# Side-chain changes in a minibinder against a Variovorax peroxiredoxin

A protein surface that mixes oily side chains with charged ones poses a double problem. A binder has to cover the nonpolar parts closely enough to exclude water, without burying charges that then lack a partner. This site on a thioredoxin-dependent peroxiredoxin from Variovorax is such a surface, with aromatic and aliphatic residues lying beside aspartates and arginines.

Target sequence: MTSSAPLFESNDIADAVFAATGVPARAKRVGDLAPDVTLPDAYGRPVRLSDAWHRGPLVLVFYRGGWCGYCNLQLRAWQRQADDLARLGATLLAISPQTPGNSMDTAADNQLAFTVLSDSGLDAANGFDLAFTLPPDLVDFYGTVGTDIPVLNGNGLWVLPVPATYVIDEEGRIRFAHIEEDIRRRAEPLEVLGVIAQMVRDRGVAAVADQGREAGGRL

The starting design is a 67-residue minibinder with four helices: MTKMEAFKRFYELLGESGSHEEPYRRAVPVFRQYKRDNPDMGRKLQKFADMKGIESDADLLKFREHL

This is the structural model for those sequences.
Amino acid sequence: MTSSAPLFESNDIADAVFAATGVPARAKRVGDLAPDVTLPDAYGRPVRLSDAWHRGPLVLVFYRGGWCGYCNLQLRAWQRQADDLARLGATLLAISPQTPGNSMDTAADNQLAFTVLSDSGLDAANGFDLAFTLPPDLVDFYGTVGTDIPVLNGNGLWVLPVPATYVIDEEGRIRFAHIEEDIRRRAEPLEVLGVIAQMVRDRGVAAVADQGREAGGRL
Amino acid sequence: MTKMEAFKRFYELLGESGSHEEPYRRAVPVFRQYKRDNPDMGRKLQKFADMKGIESDADLLKFREHL
């Protein structure tokens, strides 16, 4: 139990929580195969990650829940890139520990057109090695300010993913990974779109090289 | 000032510097305005600060995941 004295200087609370989670040492990173999990969407329909990445580059955005102001700003920033994602043949899936119903509310509140997935059982957060239990000082903070995360996410747990952004290629390989090591150092959607654009150019070069064997896939 | 407006302003100020500490001091006026505009939240934040012995708004802002 922490005392009445300030616990940390500067950004120590965030940095100490991140360091103590073990996530920096264990999270899925560039070069790893993405775990293939199935999660319900906001309507309760199953979505298998491998089905998504087999259709084109897949962006996964792990966020904490609809109560999280930073997460809402990030999701809205991604929504502003929806046309560019579509032009690149890319899919974005946003994943949080919320129930399907709470995920639907998050999508509606932010006017999101991309699919939001419910990871209330933490299959994806654990599969990507992003899950951590909140330390007591953060539990105290959230409880005091009225942000009851177990209730707001609806899964009864003081467990969150460390926010992260991944790009997964059509073979299930992680080509980009940004795990929140410092809350001020975030994956910018335009940076991620640049990675996707390069992946598409590289696949287009391969497709042109195979032109003599392929009759052309129109539509 | 709403929570979302304050949060957006906090991230603009926090992103203007390469230092993690100085932006919190610059964000204190925004935080104080937010508390004035949202007195129920202001009381909750003060209760937490009292409970943990946090004496400055700059230090309280270090729980920034919610501000």

All structures and binding effects described here are computed, so however plausible they look, they remain unmeasured predictions. Each variant is built on the best design so far, called the reference, and compared with it.

1. L45V, applied to the starting design, yields a much looser predicted binder. Leu45, in the binder's third helix, rests against the target's Phe141 and Val145, and with valine there no reliable binding arrangement emerges. The shorter, differently branched side chain probably fits this nonpolar patch poorly.

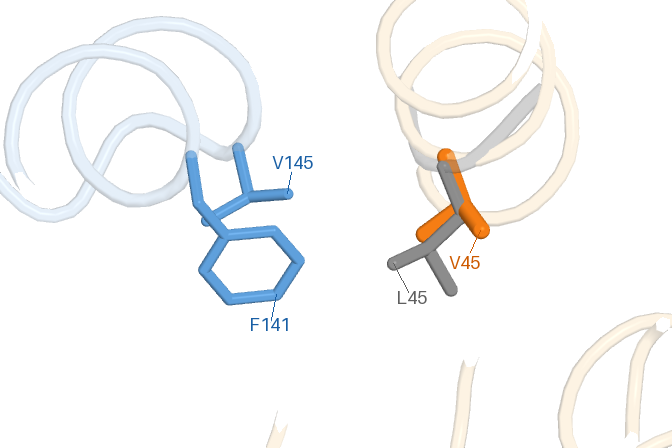
L45V beside target Phe141 and Val145, with the old side chain in gray, the new one in orange and target residues in blue. Here and below, any dashes link polar atoms that lie close in one sampled model; the text counts only contacts that most of the models share.

2. The L45I variant, modelled with the target, is seemingly a far weaker binder. Isoleucine matches leucine in size, yet it too leaves the binder without a convincing placement. Like valine, it branches right next to the backbone, which suggests that leucine's shape, or its greater comfort in a helix, matters here. Leu45 stays.

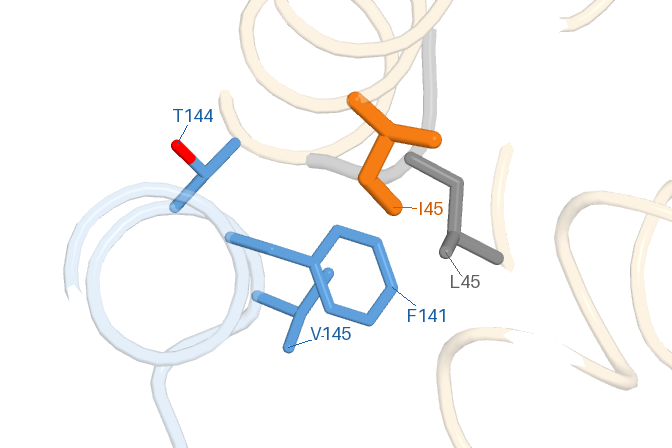
L45I with target Phe141, Thr144 and Val145.

3. The H20D variant is predicted to bind the target far better. His20 in helix 2 touches target Asn11, whereas the aspartate has no lasting partner. The binder shifts, however: its Lys3 hydrogen-bonds to the backbone of target Trp67, and its Met4 and Asp59 meet target Asn72 and Phe8, respectively. The gain may come from this repositioning, and the variant becomes the reference.

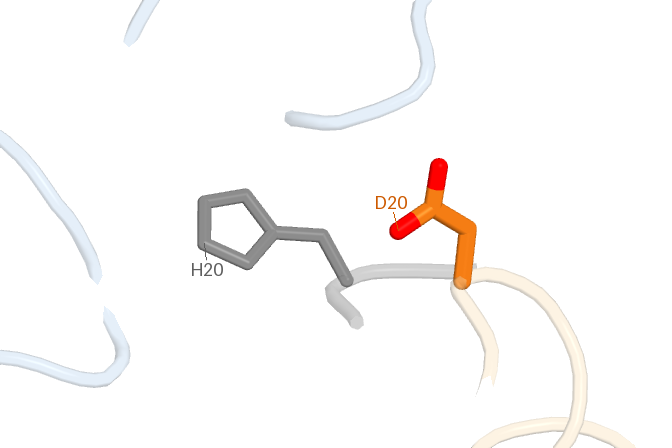
H20D, with no target residue near enough to draw.

4. Following P23H, the binder is expected to hold the target more tightly. Neither residue at this helix 2 position makes steady contact, so the effect looks indirect, perhaps because removing proline relaxes the helix. Binder Asp20 gains a salt bridge to target Arg184, and binder Arg64 a hydrogen bond to target Tyr70. Although binder Tyr11 leaves Tyr70 and binder Glu65 nears the target's like-charged Asp182, P23H is carried forward.

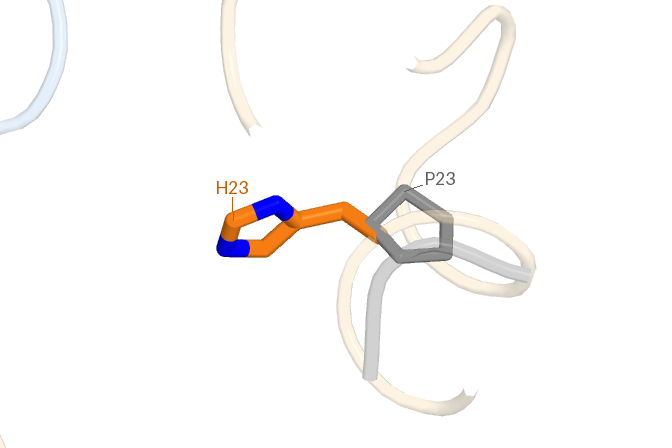
P23H, with no target residue within drawing distance.

5. F48M+H66I yields a much looser binder in the prediction. In the reference, binder Phe48 lies against target Asp140, Phe141 and Thr144. Binder His66 touches target Leu138, Phe141 and Tyr142, and hydrogen-bonds to target Arg64 and Tyr142. The variant cannot be placed reliably. Losing two rings and the histidine's polar atoms is a plausible cause, but neither change can be blamed individually.

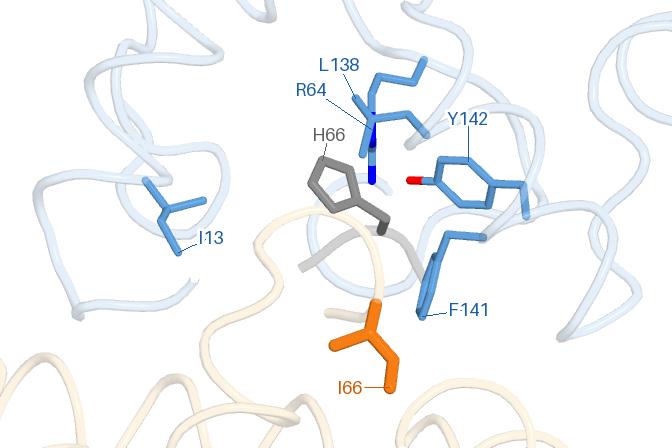
H66I among target Ile13, Arg64, Leu138, Phe141 and Tyr142.

6. Modelled in complex, the M41V variant appears to be a far weaker binder. Met41 in helix 3 reaches target Val145, while the valine version finds no dependable pose. A short, branched side chain may both fail to span the gap and unsettle the helix.

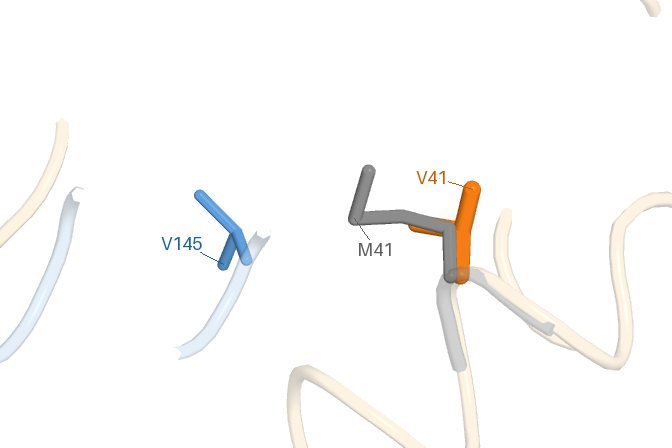
M41V next to target Val145.

7. The L14A+K52E variant is computed to bind far worse. Binder Leu14 normally leans on target Arg184, and binder Lys52 forms salt bridges with target Asp137 and Asp140. No well-defined complex remains. Glutamate would be expected to repel those aspartates, though trimming the leucine may also contribute.

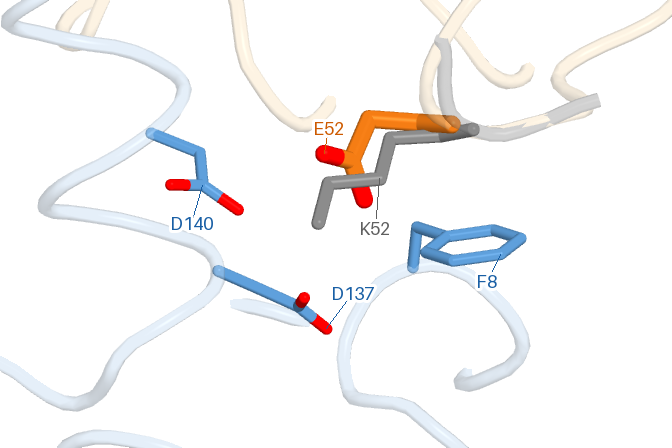
K52E with target Phe8, Asp137 and Asp140.

8. Following F48I+I54D, predicted binding is much less tight. The pair removes the binder ring that covers target Phe141 and puts a charge where the binder's loop residue Ile54 touches target Phe8. Either loss of nonpolar contact could explain why the binder's position becomes uncertain.

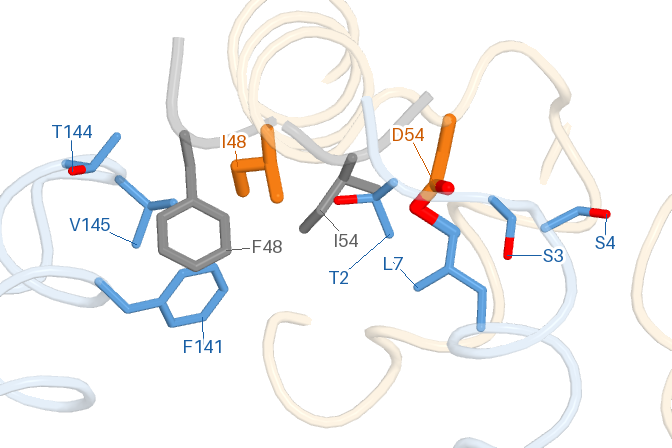
F48I+I54D with target residues including Leu7, Phe141, Thr144 and Val145.

9. I54F, applied to the reference, yields a looser predicted binder. The larger side chain fails to keep isoleucine's contact with target Phe8, so being nonpolar is apparently not enough in this loop. Elsewhere, binder Tyr24 gains a hydrogen bond to target Arg184, while binder Arg64 loses its bond to target Tyr70. Ile54 is retained.

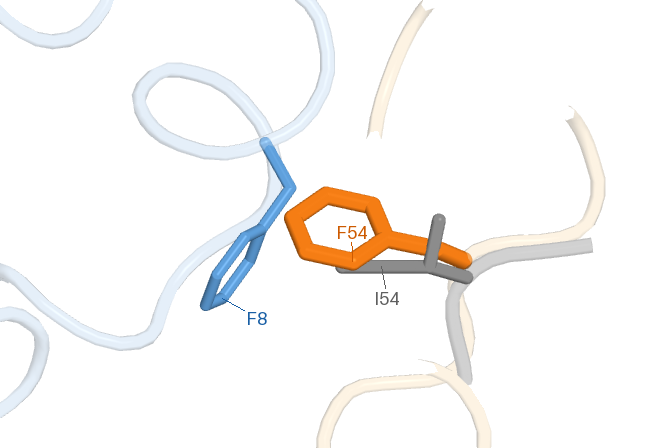
I54F and target Phe8.

10. The F63Y+E65I variant, as modelled, seems about equal to the reference. In helix 4, Tyr63 keeps phenylalanine's contacts with target Phe8, Leu138 and Phe141, exchanging Ile13 for Asp137. Binder Ile65 still touches target Tyr70 and Arg184, giving up the salt bridge to Arg184 but also the like-charge encounter with Asp182. Gains and losses may cancel, and neither change is kept.

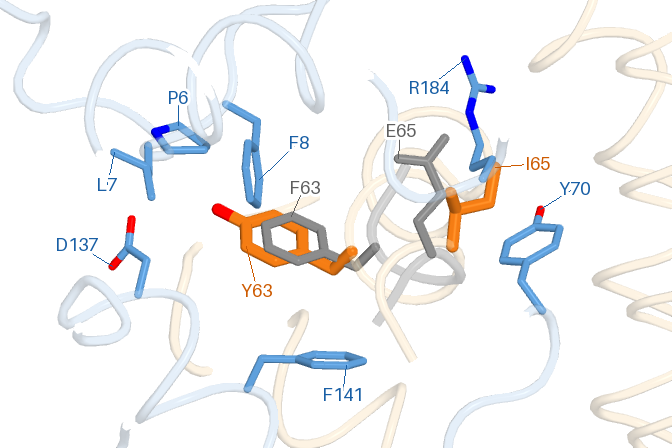
F63Y+E65I with target residues including Phe8, Tyr70, Asp137, Phe141 and Arg184.

11. The K44R+K52A variant is predicted to bind much worse. Binder Lys44 sits against target Val145, and arginine preserves its charge with a bulkier tip. Alanine at position 52 cannot pair with target Asp137 and Asp140. Those missing salt bridges are a tempting explanation for the lack of a trustworthy pose, but K44R could share the responsibility.

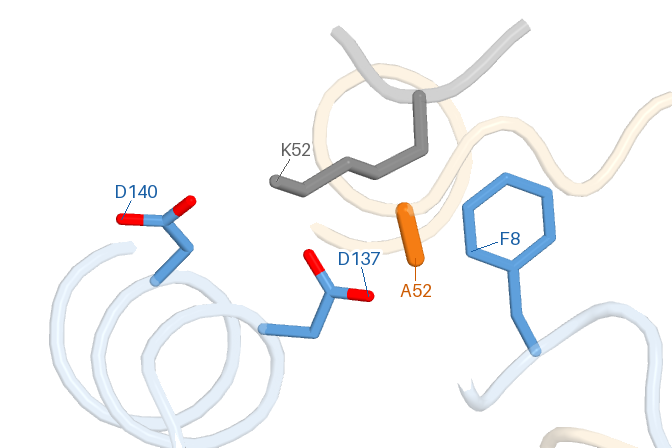
K52A with target Phe8, Asp137 and Asp140.

12. Following Y11Q, the binder is expected to grip far less tightly. Tyr11 in helix 1 contacts target Leu73 and hydrogen-bonds to Glu188, whereas glutamine only grazes target Trp67, Cys68, Gly69 and Asn72. The binder moves, and its Lys3, Met4 and Phe7 each lose a contact. Tyrosine's ring and hydroxyl probably help seat the whole helix.

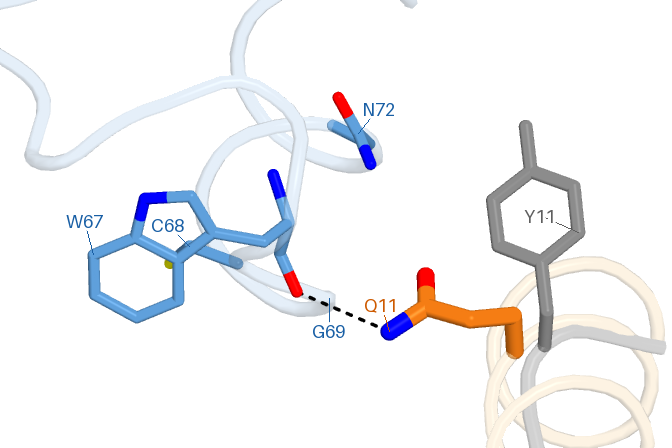
Y11Q near target Trp67, Cys68, Gly69 and Asn72.

13. M41Y yields a looser binder in the model. Tyrosine still touches target Val145, but binder Leu67 loses its own contact with that residue. Taken with M41V, this suggests that the spot suits a long, flexible side chain more than a stubby or bulky one. Met41 stays.

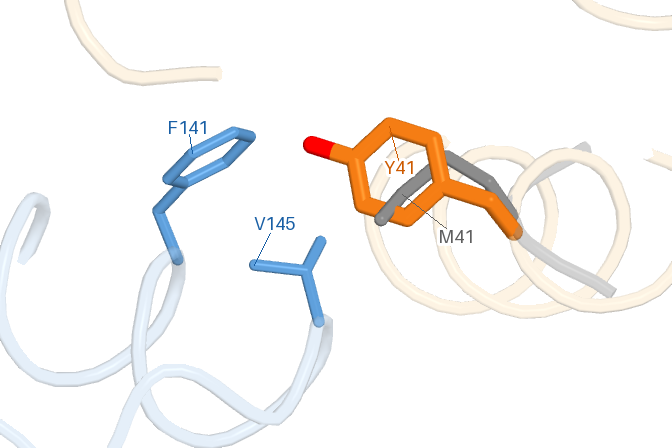
M41Y beside target Phe141 and Val145.

14. The G15Q+R64F variant, modelled with the target, is seemingly a far stronger binder. Binder Gln15 brushes target Arg185 and Glu188, where glycine had no steady contact. Binder Phe64 gives up arginine's hydrogen bond to target Tyr70 and only skims Phe141. Such light contacts do not explain the gain. Replacing glycine may stabilize helix 1, and the binder's Tyr11, Tyr24 and Lys62 pick up target Tyr70, Arg184 and Phe18, respectively. Both changes enter the reference, with their separate contributions unknown.

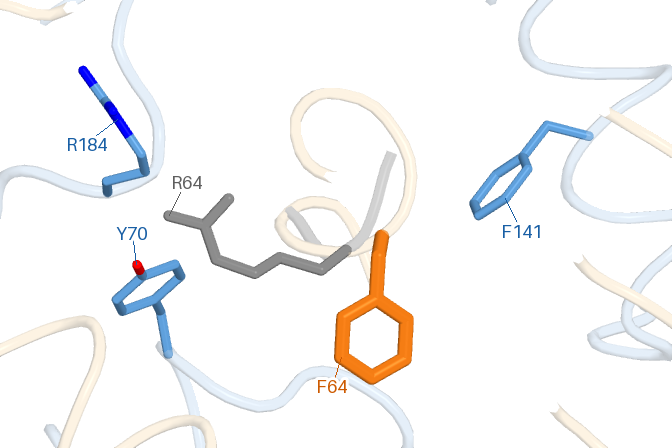
R64F with target Tyr70, Phe141 and Arg184.

15. The E65L variant is predicted to bind about as well. Binder Glu65 hydrogen-bonds to target Tyr70 and forms a salt bridge with Arg184, and leucine simply nestles against both. Nonpolar contact seems able to stand in for the polar interactions here. The reference keeps glutamate.

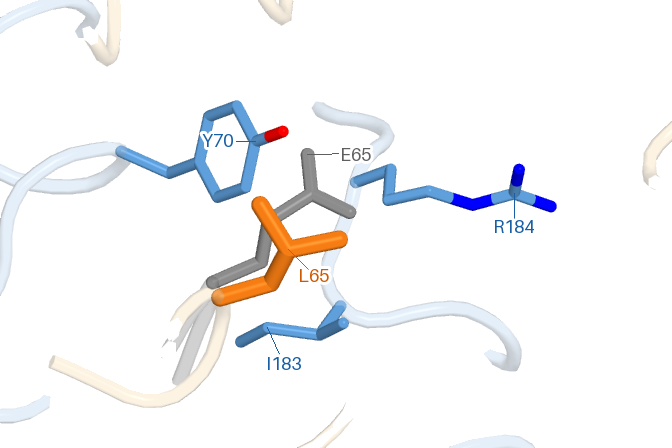
E65L with target Tyr70, Ile183 and Arg184.

The best design overall is variant 14, which carries G15Q+H20D+P23H+R64F. Its interface is modelled with confidence, and it is predicted to bind far better than the start.

Final sequence: MTKMEAFKRFYELLQESGSDEEHYRRAVPVFRQYKRDNPDMGRKLQKFADMKGIESDADLLKFFEHL

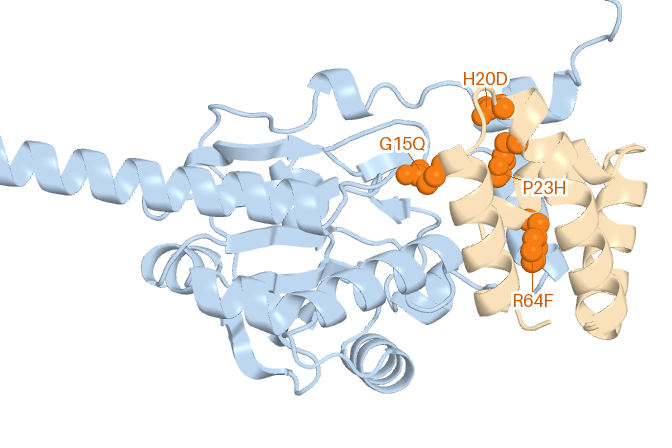
The final complex, with the target in pale blue, the binder in pale orange and the side chains that differ from the start as orange spheres.

The predictions favor a binder that covers the target's Phe141 and Val145 patch with well-fitted nonpolar side chains: flexible Met41, Leu45 and probably aromatic rings at 48 and 63, supported by His66 and Leu67. On helix 1 they favor Tyr11, whose ring meets target Tyr70 and Leu73 while it hydrogen-bonds to Glu188. Complementary charges complete the interface, with binder Lys52 facing target Asp137 and Asp140, and binder Asp20 facing target Arg184. Binder residues with little direct contact also appear to count, namely His23 and the Gln15 and Phe64 pair, while position 65 accepts either glutamate or an aliphatic side chain.

The same predictions argue against valine or isoleucine at binder position 45, valine or tyrosine at 41, glutamine at 11 and phenylalanine at 54. Replacing the binder's Phe48 or Lys52 also looks risky, although that evidence comes only from paired changes.